Q: What is the target, and what is the starting design?

A: The target is a cupin from Sphingomonadaceae, possibly one domain of the full protein, and the binder is a helical minibinder of 71 residues. Every structure and outcome here is a computer prediction, not an experimental measurement.

Target: MQTYDAASLQGPVDWSGPTLPAIAGAAVKLRWINSPFRWHRNTGAEVFCVLDGEVDMHVRTGPSAKANVVRLGRGQLMLIEDGEEHVAYPLGEARILVIENEDSE

Starting design: GVIELMRIYLEARELLSSREFDRFVERFLEELDQIPDDELEDFLEKNDSPEMQAARRVIARALERRRAARQ

The predicted pose of the binder on its target:
């Protein structure tokens, strides 16, 4: 048995935190974030769940498509579908749970 | 040194995939933990350019965590 406390998750490195053992081929990641990463495209679907803080999710269907921006707060999550590109913009510090294909970028 | 390690971090942020970055961070934190406080503080005093702001946040946070752990 292992327990994790997202509320106590802290830096110093952005986008850091534990990666849980894969479940049925899905990686489960807890991350502390305080700045955006870069645009990336998923192989398969991804769940992006905000556990603490607020995050503006920018999502687009391809490099030339206009991005939609959706704000997520605590208890809200987004299903990012296969082939969509996204980047997360946290509003200060945030703590998130990511579930995605274990082979995903 | 500290500057070299921070340049590697800044490059990793720009160039690595999410999965590669996860692996990089494990090693990076081990190396960061070996750097004395005074060298980290010296970095903050001498490196305040716009391109170093992400690195400065990492260093400042590391020092803050070390101070909290000593209390």
């Amino acid at each position: 048995m292992q327990t994790y406390d997202a509320a106590s998750l802290q830096g110093p490195v952005d986008w850091s935190g534990p990666t849980l053992p894969a479940i049925a081929g899905a990686a489960v990641k807890l991350r502390w974030i305080n700045s955006p990463f870069r645009w990336h495209r998923n192989t398969g679907a991804e769940v992006f769940c905000v556990l603490d803080g607020e995050v503006d999710m920018h999502v687009r269907t391809g490099p030339s498509a206009k991005a939609n921006v959706v704000r997520l707060g605590r208890g809200q999550l987004m299903l990012i579908e296969d082939g969509e590109e996204h980047v997360a913009y946290p509003l200060g510090e945030a703590r998130i749970l990511v579930i995605e294909n274990e082979d995903s970028e | 040194g500290v500057i070299e390690l921070m340049r590697i971090y800044l490059e990793a942020r720009e160039l690595l995939s999410s999965r590669e970055f996860d692996r990089f961070v494990e090693r990076f934190l081990e190396e960061l933990d070996q750097i004395p406080d005074d060298e980290l503080e010296d970095f903050l005093e001498k490196n305040d350019s716009p391109e170093m702001q992400a690195a400065r946040r990492v260093i400042a946070r590391a020092l803050e965590r070390r101070r909290a752990a000593r209390q």

Q: How does the binder sit?

A: Mostly against loops. In its second helix, Phe21, Val25, Phe28 and Leu29 gather around the target's Val13, while Asp22 forms salt bridges with the target's Lys29 and Arg31. From its fourth helix, Arg61, Ala62 and Arg65 meet the target's Pro12. Binder residues 13 to 17 supply hydrogen bonds to the target's Ser35, Arg38 and Glu105.

Q: Each mutant is compared with the parent sequence, meaning the best design so far. What happens with glutamine in place of the binder's Asp22 and phenylalanine in place of its Leu29?

A: Predicted binding is weaker, and the mutant cannot be placed reliably. Glutamine lacks the charge that paired with the target's Lys29 and Arg31, and phenylalanine may be too bulky against its Pro12 and Val13. Either could be responsible.

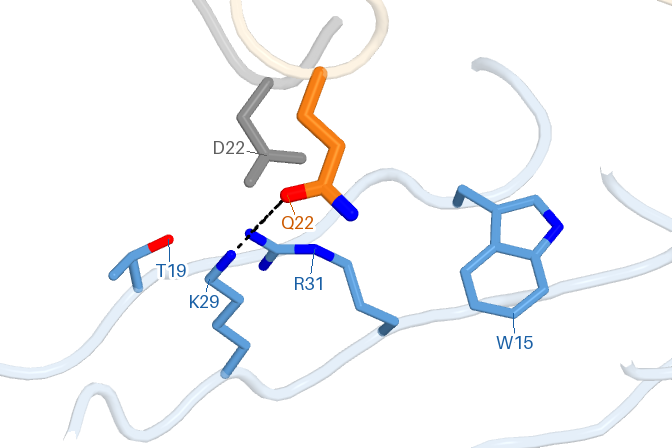
Glutamine in place of Asp22 near the target's Lys29 and Arg31, with the old side chain gray, the new one orange and target residues blue. The close-ups each come from a single predicted structure, whose polar contacts are dashed; only those that persist from model to model count as bonds in the text.

Q: What about methionine in place of Ser18 and leucine in place of Phe28?

A: Predicted binding is improved, and both substitutions are kept. Serine only grazed the target's Lys29 and Glu105, whereas methionine lies against its Trp15 and Phe37. Leucine preserves the contact with the target's Val13, and binder Arg19 now rests against target Glu105. A flexible nonpolar chain suits aromatic rings, though methionine's share of the gain is not isolated.

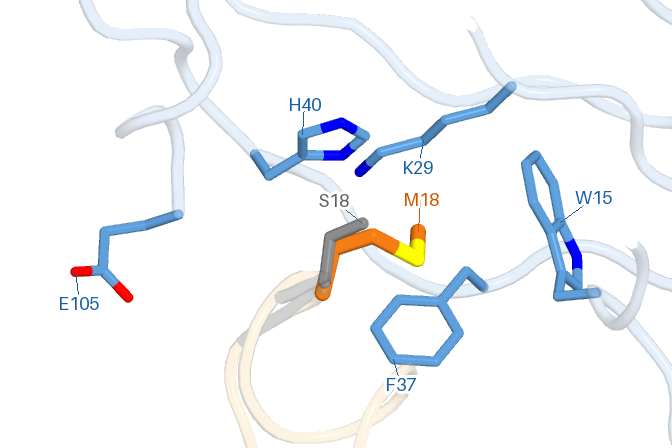
Methionine in place of Ser18, with the target's Trp15, Phe37 and Glu105.

Q: And glutamine in place of Arg19?

A: Predicted affinity decreases. Arginine formed a salt bridge with the target's Glu105 and a hydrogen bond to the backbone of its Asp103; glutamine just leans on its Ser104. Binder Ser17 also loses its hydrogen bond to Glu105, although binder Glu14 gains a backbone bond with target Arg38. This acidic stretch seems to favor a positive partner.

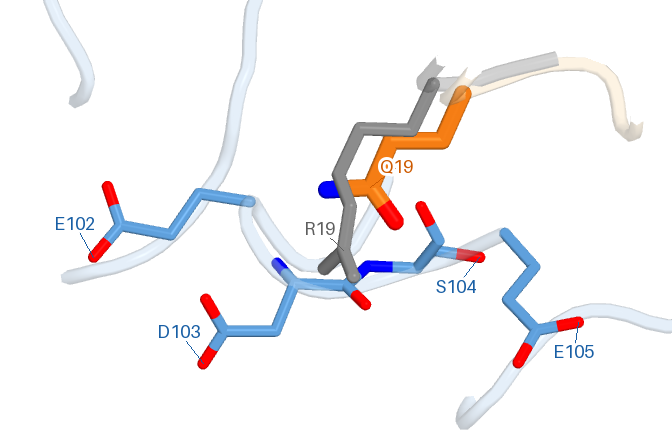
Glutamine in place of Arg19, beside the target's Asp103, Ser104 and Glu105.

Q: How does tyrosine in place of Phe21 fare?

A: It is predicted to boost binding and joins the parent sequence. The ring still contacts the target's Phe37, now also meets its Trp15, and forms a hydrogen bond to the backbone of its Asp14. The added hydroxyl probably anchors the ring without sacrificing nonpolar contact.

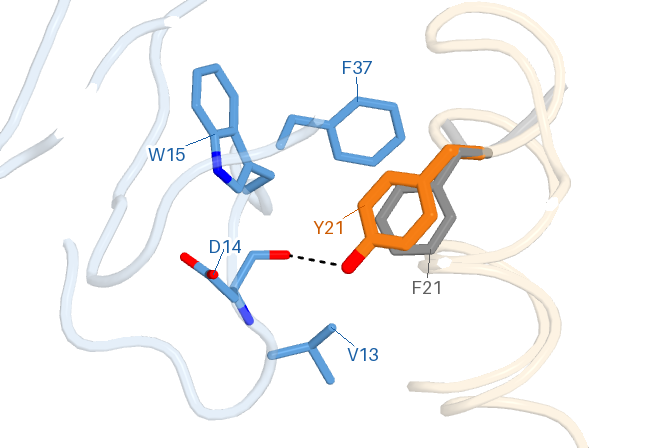
Tyrosine in place of Phe21, among the target's Asp14, Trp15 and Phe37.

Q: What does glutamine in place of Ala62 do?

A: Predicted binding is stronger, so it is carried forward. Both residues touch the target's Pro12. Meanwhile binder Arg61 loses its salt bridge to target Glu93, and binder Arg19 and Arg65 lose hydrogen bonds to the target's backbone. The contacts do not explain the gain.

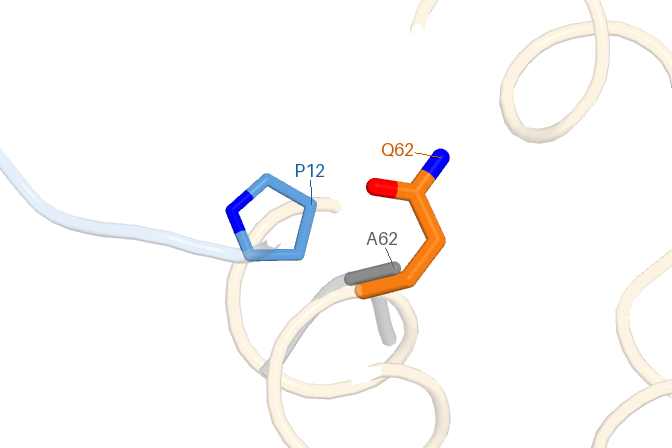
Glutamine in place of Ala62, next to the target's Pro12.

Q: Suppose the binder has tyrosine in place of Glu14 and phenylalanine in place of Tyr21?

A: Predicted binding is much weaker, with no trustworthy placement on the target. Phenylalanine lacks the hydroxyl that reached the backbone of target Asp14. Binder Glu14 bonded to target Arg38 through its backbone, which a bulky ring might disturb. Their separate effects are unknown.

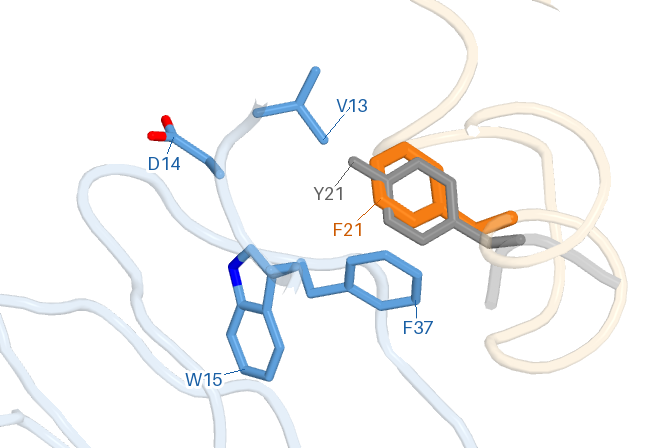
Phenylalanine in place of Tyr21, with the target's Asp14, Trp15 and Phe37.

Q: What about glutamine in place of Leu28?

A: This substitution is computed to be unfavorable. Leucine sat against the target's Val13, while glutamine scarcely reaches it. A polar amide is probably a poor match for valine's methyl groups.

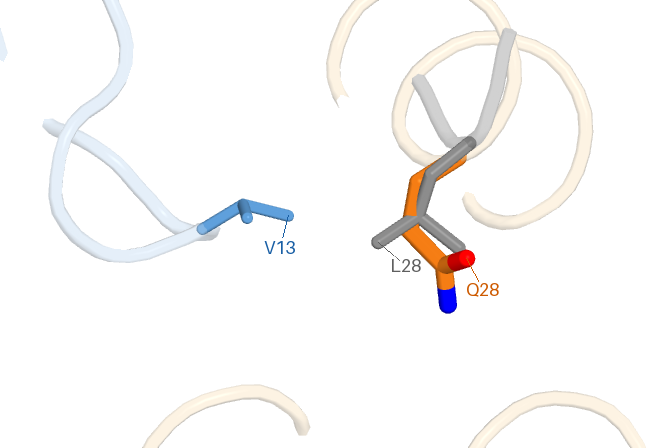
Glutamine in place of Leu28, near the target's Val13.

Q: And arginine in place of Asp22?

A: Predicted affinity decreases sharply. The salt bridges to the target's Lys29 and Arg31 give way to a positive charge close to that same Arg31. Attraction likely turns into repulsion, which also fits the earlier loss when neutral glutamine was part of a pair.

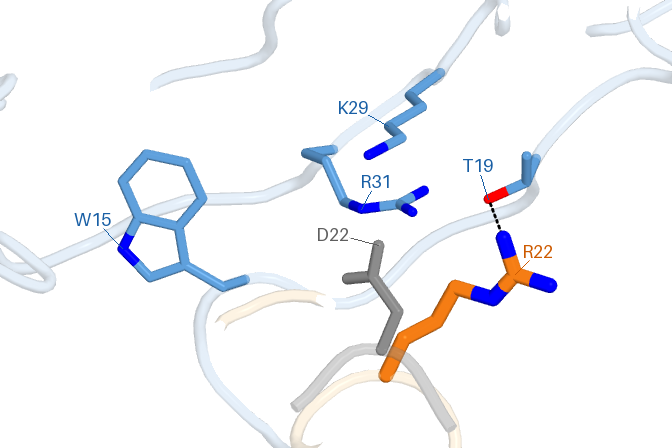
Arginine in place of Asp22, near the target's Lys29 and Arg31.

Q: What comes of histidine in place of Leu15 and methionine in place of Ala54?

A: Predicted affinity increases, and the parent sequence takes both. Binder position 15 only brushes the target's Arg38 before and after, and position 54 has no lasting target contact. The contacts offer no explanation, and neither substitution can be singled out.

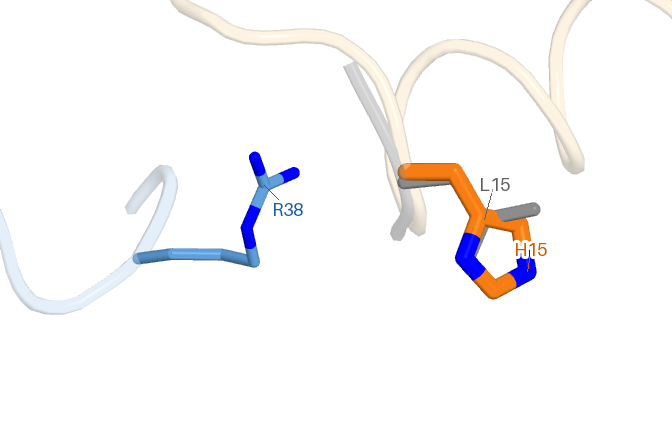
Histidine in place of Leu15, near the target's Arg38.

Q: How about leucine in place of Met6 and glycine in place of Leu16?

A: Predicted binding is reduced. Binder position 6 stays off the interface, and glycine keeps the backbone hydrogen bond to target Arg38. Binder Arg19 shifts its packing from the target's Glu105 to Asp103. Glycine may loosen the binder's loop, but the substitution at position 6 could also matter.

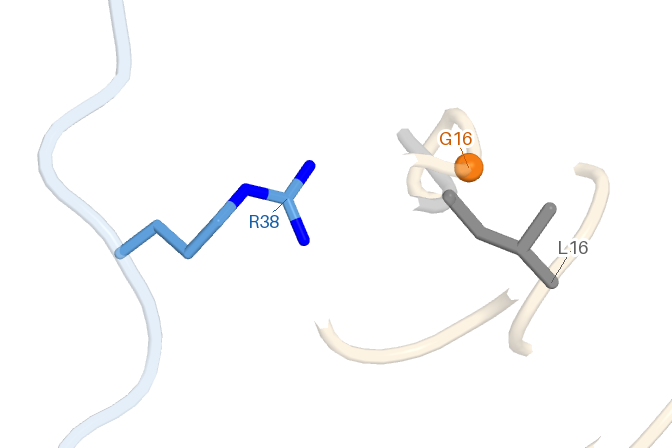
Glycine in place of Leu16, beside the target's Arg38.

Q: And serine in place of Leu16?

A: Predicted binding is essentially unchanged, and the parent sequence keeps leucine. The hydrogen bond to the target's Arg38 survives. It comes from the binder's backbone, which may be why the leucine side chain is dispensable.

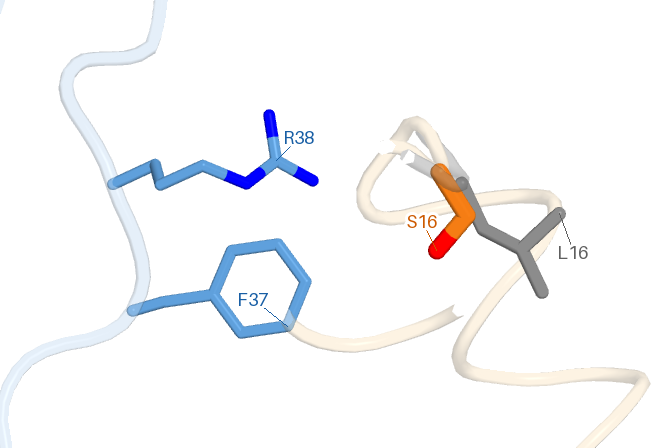
Serine in place of Leu16, with the target's Phe37 and Arg38.

Q: What happens with histidine in place of Leu28 and lysine in place of Leu32?

A: The pair is predicted to diminish binding greatly, and how it would sit is uncertain. Binder Leu28 lay against target Val13, and binder Leu32 skimmed both that valine and the target's Pro12. Polar and charged groups plausibly suit this nonpolar patch badly, or unsettle the binder's own fold.

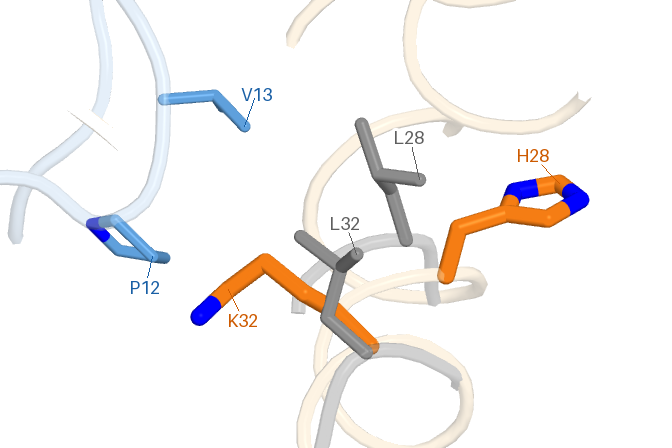
Histidine in place of Leu28 and lysine in place of Leu32, near the target's Pro12 and Val13.

Q: What about phenylalanine in place of Tyr21 with serine in place of Arg61?

A: Predicted binding is far weaker. Phenylalanine still meets the target's Phe37 but loses its Trp15 and the hydrogen bond to its Asp14. Serine still touches the target's Pro12, but lacks arginine's hydrogen bond to that backbone and its contact with target Trp32. Binder Arg13 also leaves Phe37. The earlier gain from tyrosine alone suggests that reversing it accounts for some of this loss.

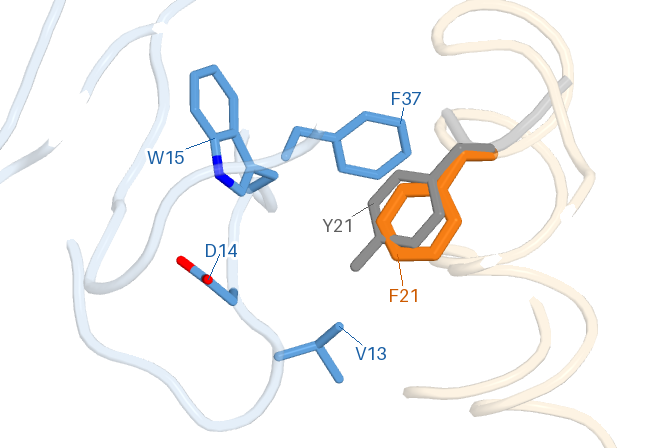
Phenylalanine in place of Tyr21, near the target's Val13, Asp14, Trp15 and Phe37.

Q: What does arginine in place of Glu41 do?

A: Predicted affinity stays about level, so it is not adopted. Neither residue on the binder's third helix holds a contact with the target, which probably explains why reversing the charge matters so little.

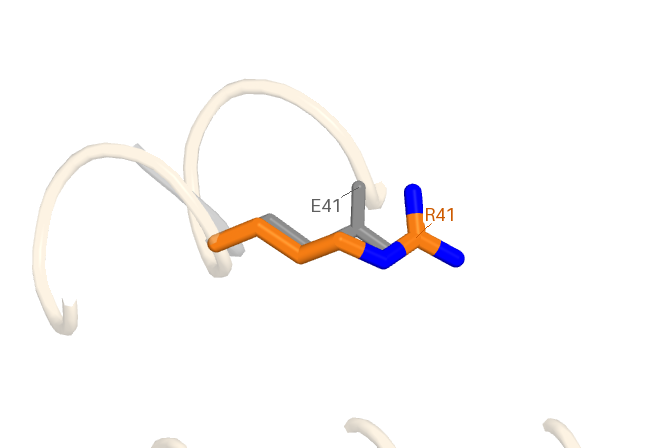
Arginine in place of Glu41, with no target residue close enough to be drawn.

Q: And isoleucine in place of Leu32 with tyrosine in place of Arg61?

A: Together they are computed to be unfavorable. Tyrosine spreads over the target's Gln10, Gly11, Pro12 and Trp32 and hydrogen-bonds to its Glu93, but arginine's bond to the Pro12 backbone is gone. Isoleucine only grazes target Val13. Binder Arg65 leaves Pro12 for a hydrogen bond to Gln10, and binder Arg19 loses its bond to target Asp103. The new contacts apparently fail to offset the losses, though neither substitution is isolated.

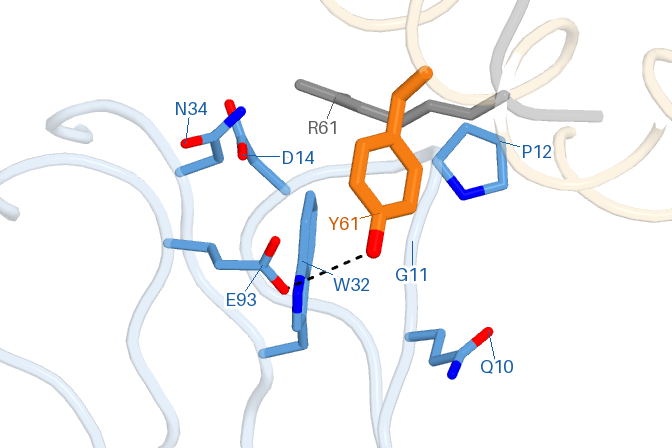
Tyrosine in place of Arg61, with the target's Gln10, Gly11, Pro12, Trp32 and Glu93.

Q: How does arginine in place of Leu28 fare?

A: Predicted binding is weaker. Arginine keeps no stable target contact, giving up leucine's hold on target Val13. Binder Leu32 takes over from binder Leu29 against target Pro12, and binder Tyr9 gains a hydrogen bond to target Asp14. As with glutamine and histidine, the likely problem is polarity beside the valine.

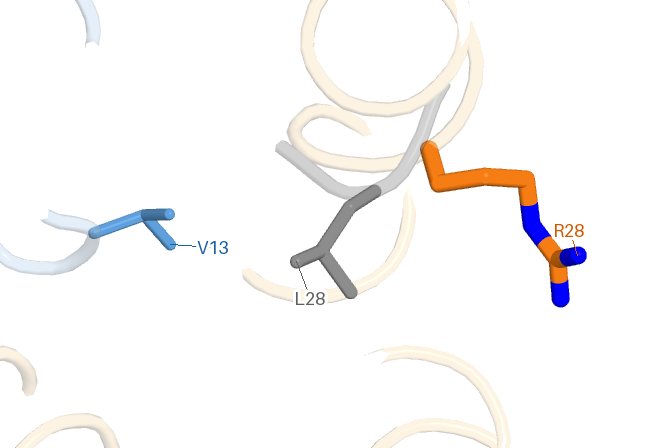
Arginine in place of Leu28, near the target's Val13.

Q: Which design is best overall?

A: The one carrying His15, Met18, Tyr21, Leu28, Met54 and Gln62. Its predicted binding is much stronger than the starting design's, and its interface is modelled with confidence.

Final design: GVIELMRIYLEAREHLSMREYDRFVERLLEELDQIPDDELEDFLEKNDSPEMQMARRVIARQLERRRAARQ

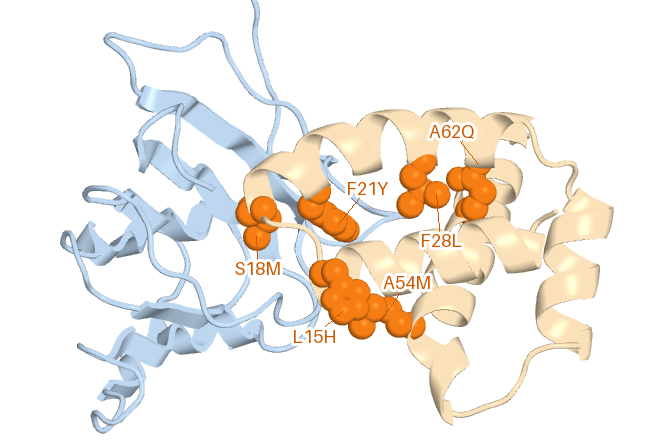
The whole final complex, with the target pale blue, the binder pale orange and side chains that differ from the start as orange spheres.

Q: What does this target want from a binder?

A: The predictions favor nonpolar cover for the target's Pro12 and Val13, supplied by binder Val25, Leu28, Leu29 and Val58. Against the target's Trp15 and Phe37 they favor tyrosine at binder position 21, whose hydroxyl reaches the backbone, with methionine at 18 a plausible partner.

Around that center they favor matched charges: binder Asp22 facing target Lys29 and Arg31, and binder Arg19 facing target Glu105. Near the target's Pro12, the best designs keep arginine at binder position 61 and glutamine at 62. Binder residues 13, 14 and 16 hold the target's Arg38 through backbone hydrogen bonds.

The predictions argue against polar side chains at binder position 28, removing the hydroxyl at 21, neutralizing 19 and, most clearly among single substitutions, a positive charge at 22.